# Side-chain replacements in a minibinder against a THAP4-like β-barrel

The surface this binder covers consists of several β-strands and their neighbouring loops, where aromatic and aliphatic side chains lie among charged and polar ones. It belongs to a THAP4-like heme-binding β-barrel domain-containing protein from Alveolata. All structures and binding outcomes here are computed, and none has been tested by experiment.

Target sequence: MDTAKPSDKLVFFQGSWKGQGKVLEKPVAYDESLTFTLCRSDPAIVLSVQQFTKHSELGIPLHAENGFIKIYGPPLDAEGTRRVEATFSHPFSLQEVEEGTFDGKRMVLEAKQFQRGPTAKGKQTTAFRREYWINESGDLCYKMFLGVDGAEAFEHLNGELKQV

Starting binder, 84 residues: MLSKEELKKIFDLAYEYVFGKLKDKNPLELLKKVLGRELSKEETEKILKEVEDIVDGMDEVFPEQNEDSPVYVAKELLKELRKQ

The binder's first helix lies against target loop residues E57, L58 and I60. Its third helix reaches target strand residues Y30 and L62, and the loop that follows runs past target F92, R116 and T119 to T125. Each variant is built on and compared with the reference, the best design up to that point. Replacements always refer to the binder.

## Variant 1: E64R

With E64R, in the binder's loop, computed binding goes down. The glutamate forms a salt bridge with target R116, hydrogen-bonds to T125 and rests against F92, L94 and Q124. The arginine variant has no reliable modelled pose. Reversing the charge beside R116 probably turns attraction into repulsion, and E64 stays.

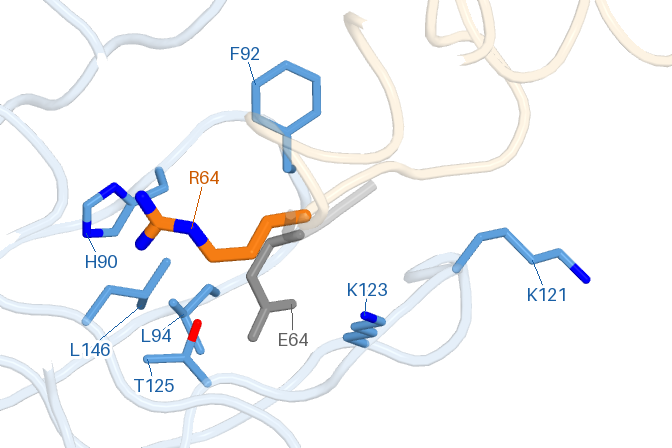
Close-up of E64R, with the old side chain in gray, the new one in orange and target residues, including F92, L94 and T125, in blue. The close-ups each come from a single predicted structure, whose polar contacts are dashed; some don't hold up in repeat predictions, and the text doesn't count them.

## Variant 2: F62W

The loop replacement F62W comes out ahead in the prediction. Phenylalanine touches target H63 and F92; tryptophan keeps both and extends to H90, F128 and M144 on the strands. The larger ring appears to fill hydrophobic space left open before, outweighing the loss of a hydrogen bond from binder K4 and of some packing by binder E64. W62 enters the reference.

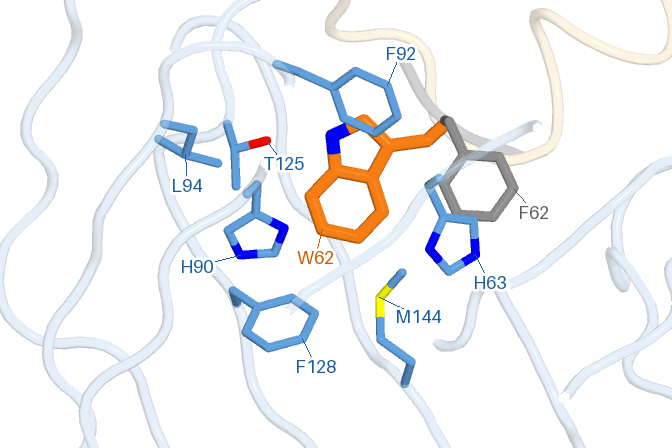
Close-up of F62W among target H63, H90, F92, F128 and M144.

## Variant 3: K4R and M58W

Together, K4R and M58W are expected to reduce affinity sharply. In the reference, K4 in the first helix lies against target E57 and L58, while M58 in the third helix fits against target H55, I60 and L62. The variant cannot be placed with confidence. A rigid indole may be too bulky for the methionine's site, although the arginine could also contribute. Neither is kept.

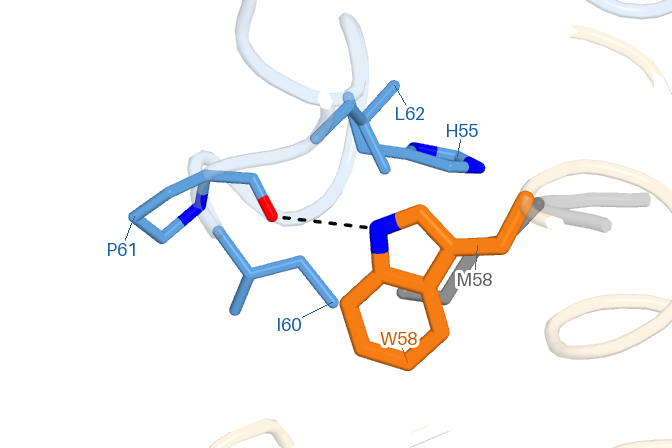
Close-up of M58W with target H55, I60, P61 and L62.

## Variant 4: K4P and M58V

The pair K4P and M58V underperforms badly in silico, again without a dependable pose. Proline may disturb the start of the first helix, and a short, branched valine may not reach target H55, I60 and L62 as methionine does. Their effects cannot be separated, and both are dropped.

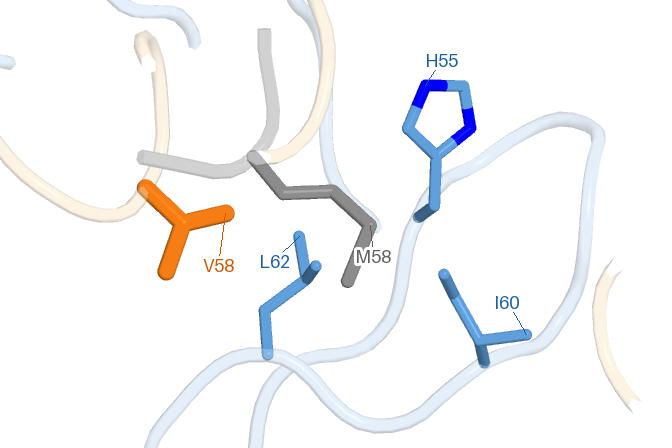
Close-up of M58V beside target H55, I60 and L62.

## Variant 5: P63W and P70F

Combining P63W with P70F gives what is expected to be a much weaker binder. Loop residue P63 contacts target K123 and L146, and P70, in the fourth helix, contacts target I60. No trustworthy pose emerges with the aromatic rings, which may crowd the interface or remove backbone constraints that shape the loop. Both prolines remain.

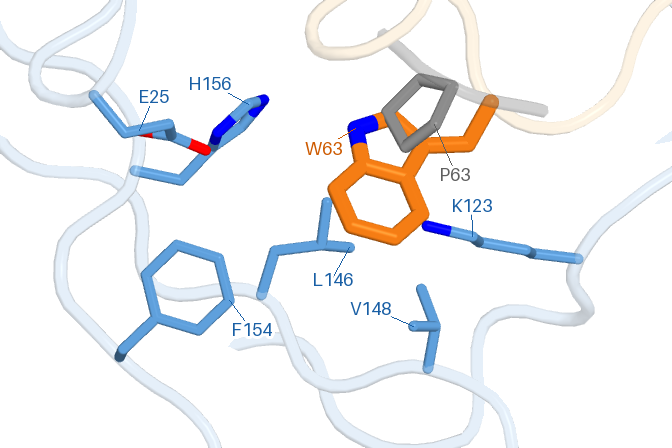
Close-up of P63W near target K123, L146, V148 and H156.

## Variant 6: M58F and E60L

Computed binding falls steeply with M58F and E60L, both in the third helix. Besides exchanging the flexible methionine for a ring, this variant removes a glutamate that forms a salt bridge with target K26 and bonds through its backbone to H156. The resulting pose is too uncertain to show which replacement is responsible, and the reference is unchanged.

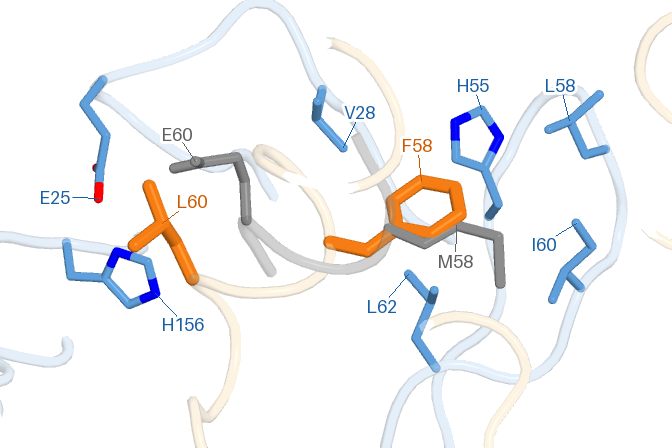
Close-up of M58F and E60L with target E25, H55, I60, L62 and H156.

## Variant 7: K4L and E64R

K4L with E64R comes out far behind in the prediction and has no credible pose. Leucine replaces the lysine beside target E57 and L58, while arginine again displaces the acidic partner of target R116. Since E64R is unfavourable alone, it probably explains at least part of the decline. Neither is retained.

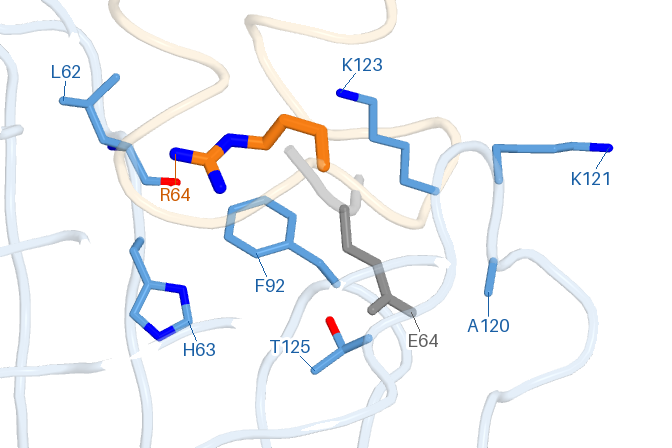
Close-up of E64R with target F92, K121, K123 and T125.

## Variant 8: K4H and Q65V

K4H and Q65V are jointly expected to reduce affinity. Histidine keeps the lysine's packing and adds a hydrogen bond to target E57. Valine, in the loop, preserves the backbone bond to target K121 and also leans against that residue. Nearby, binder N66 changes hydrogen-bond partners and binder E67 loses its backbone bond to target T119. This rearrangement may cost more than the new contacts provide, and the pair is discarded.

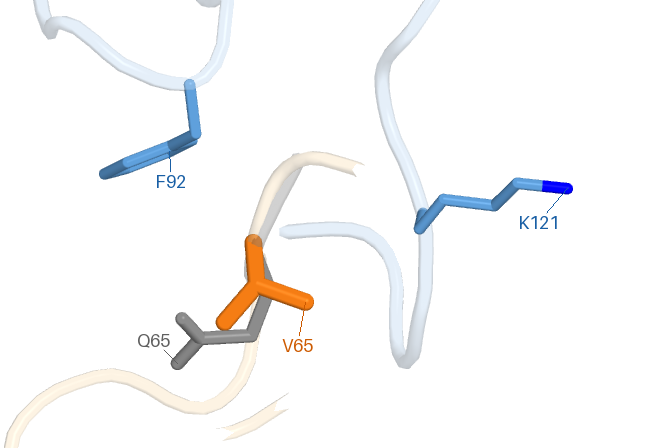
Close-up of Q65V beside target F92 and K121.

## Variant 9: K8R and N66S

The variant carrying K8R and N66S outperforms the reference in silico. In the first helix, K8 rests on target L58, whereas arginine only grazes E57 and L58. In the loop, serine keeps the contact with target F92 but gives up asparagine's packing on T119 and its bond to the P91 backbone. These contacts do not explain the gain. Both replacements are carried forward.

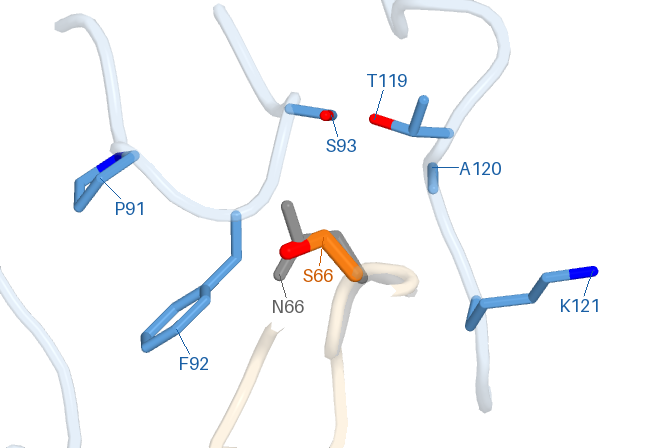
Close-up of N66S with target P91, F92, S93 and T119.

## Variant 10: L7M and F11Q

With L7M and F11Q, both in the first helix, computed binding goes down markedly. Methionine still meets target L58, as leucine does, but glutamine loses the phenylalanine's contact with target I60 and finds no lasting substitute. Binder M58 also leaves target H55, despite small gains elsewhere. Losing nonpolar cover on I60 is a plausible cause, though F11Q is not tested alone. L7 and F11 stay.

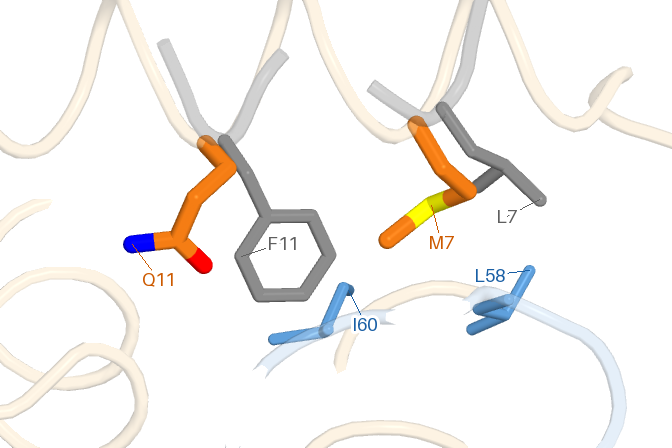
Close-up of L7M and F11Q against target L58 and I60.

## Variant 11: G57F

G57F, in the third helix, is expected to yield a weaker binder. Glycine scarcely reaches target V28, whereas phenylalanine contacts V28, A29, Y30, H55 and L62. However, binder F11 and P70 both lose target I60, and binder M58 loses H55. The ring seems to gain its contacts by wedging established ones apart, so glycine is retained.

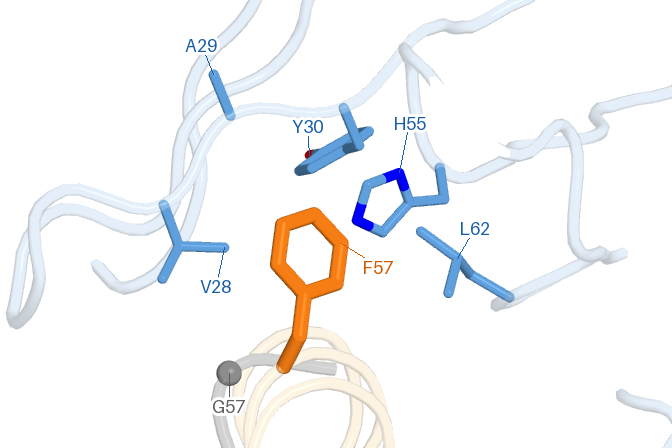
Close-up of G57F among target V28, A29, Y30, H55 and L62.

## Variant 12: E64D

Shortening the loop's acidic side chain with E64D is expected to enhance affinity. Aspartate keeps the salt bridge to target R116, the hydrogen bond to T125 and the contact with Q124. It adds packing on F92 and a bond to the T125 backbone, both absent from the current reference. Binder W62 trades target M144 for L157, and binder P63 trades K123 for V148. The shorter acid probably seats the loop more snugly, and it joins the reference.

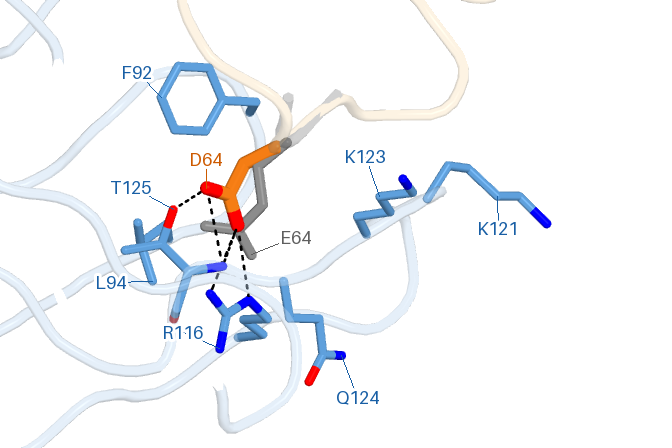
Close-up of E64D with target F92, R116, Q124 and T125.

## Variant 13: W62L and D64N

W62L and D64N together fall far behind in the prediction. Tryptophan touches target H63, H90, F92, F128, L146 and L157, of which leucine retains only H63. Asparagine hydrogen-bonds to target R116 and the F92 backbone but lacks aspartate's salt bridge and bonds to T125. Reduced burial and lost charge pairing could each contribute, and neither replacement is adopted.

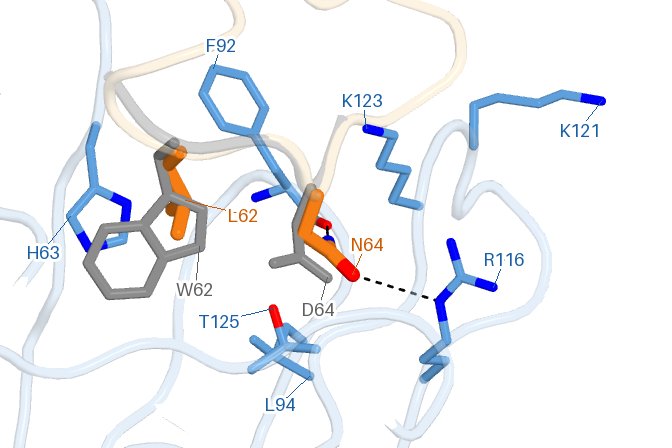
Close-up of W62L and D64N with target H63, F92, R116 and T125.

## Variant 14: L7I and S66N

L7I with S66N leaves computed binding essentially unchanged. Isoleucine contacts target L58 just as leucine does, and the restored asparagine keeps target F92 while regaining T119. Both positions seem tolerant of these conservative exchanges, unless their effects cancel. The reference stands.

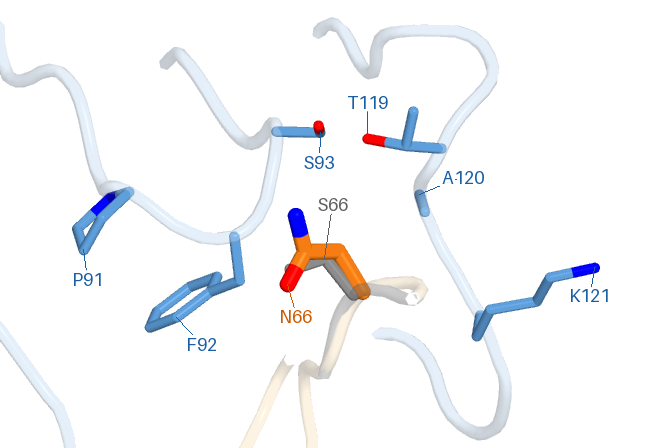
Close-up of S66N near target P91, F92, S93 and T119.

## Variant 15: K4N and E60A

Computed binding goes up with K4N and E60A. Asparagine maintains the first helix's contact with target L58. Alanine, in the third helix, preserves the backbone bond to target H156 but loses the packing and salt bridge with K26. Removing an acid from near target E25 might help, but the contacts offer no clear explanation and neither replacement is isolated. Both are kept.

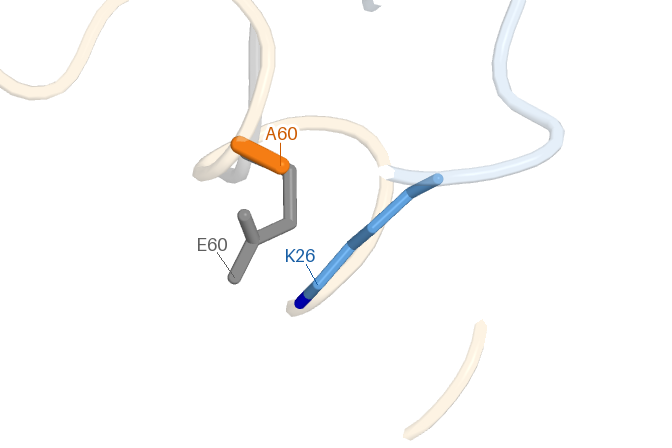
Close-up of E60A beside target K26.

## The resulting design

The best design is variant 15, which carries K4N, K8R, E60A, F62W, E64D and N66S. It has a confidently modelled interface and is expected to be a much stronger binder than the starting design.

Final binder: MLSNEELRKIFDLAYEYVFGKLKDKNPLELLKKVLGRELSKEETEKILKEVEDIVDGMDAVWPDQSEDSPVYVAKELLKELRKQ

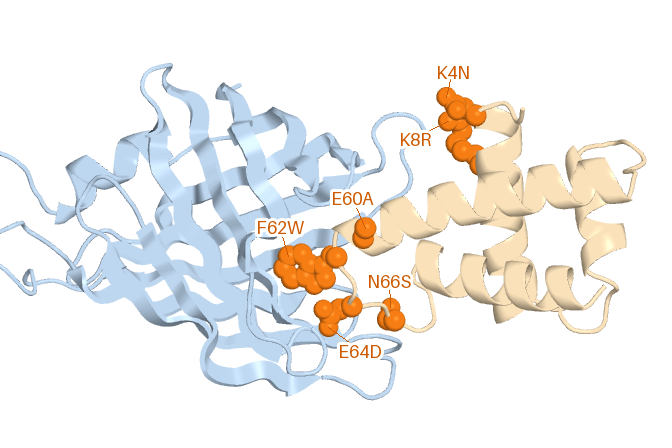
The final complex, with the target in pale blue, the binder in pale orange and side chains that differ from the start as orange spheres.

## What the target wants from a binder

The predictions favor two anchors in the binder's loop, each supported by a single replacement. Position 62 suits a large aromatic side chain, tryptophan over phenylalanine, against target H63, H90, F92 and F128. Position 64 suits an acid, aspartate over glutamate, paired with target R116 and T125. Around them, the binder's backbone bonds to target H156, K121 and T119.

The models also favor nonpolar cover for target L58, I60 and L62, supplied by binder L7, F11, M58 and P70, although this evidence comes largely from paired replacements. Binder positions 4, 8 and 66 appear more permissive, and alanine serves at 60 without the salt bridge to target K26.

The predictions argue against a positive charge at binder position 64 and a bulky ring at 57. With less certainty, they discourage a smaller side chain at 62, a neutral one at 64, a polar one at 11, and replacing M58 or the prolines at 63 and 70. Added contacts are not expected to help if they displace the existing ones around target I60.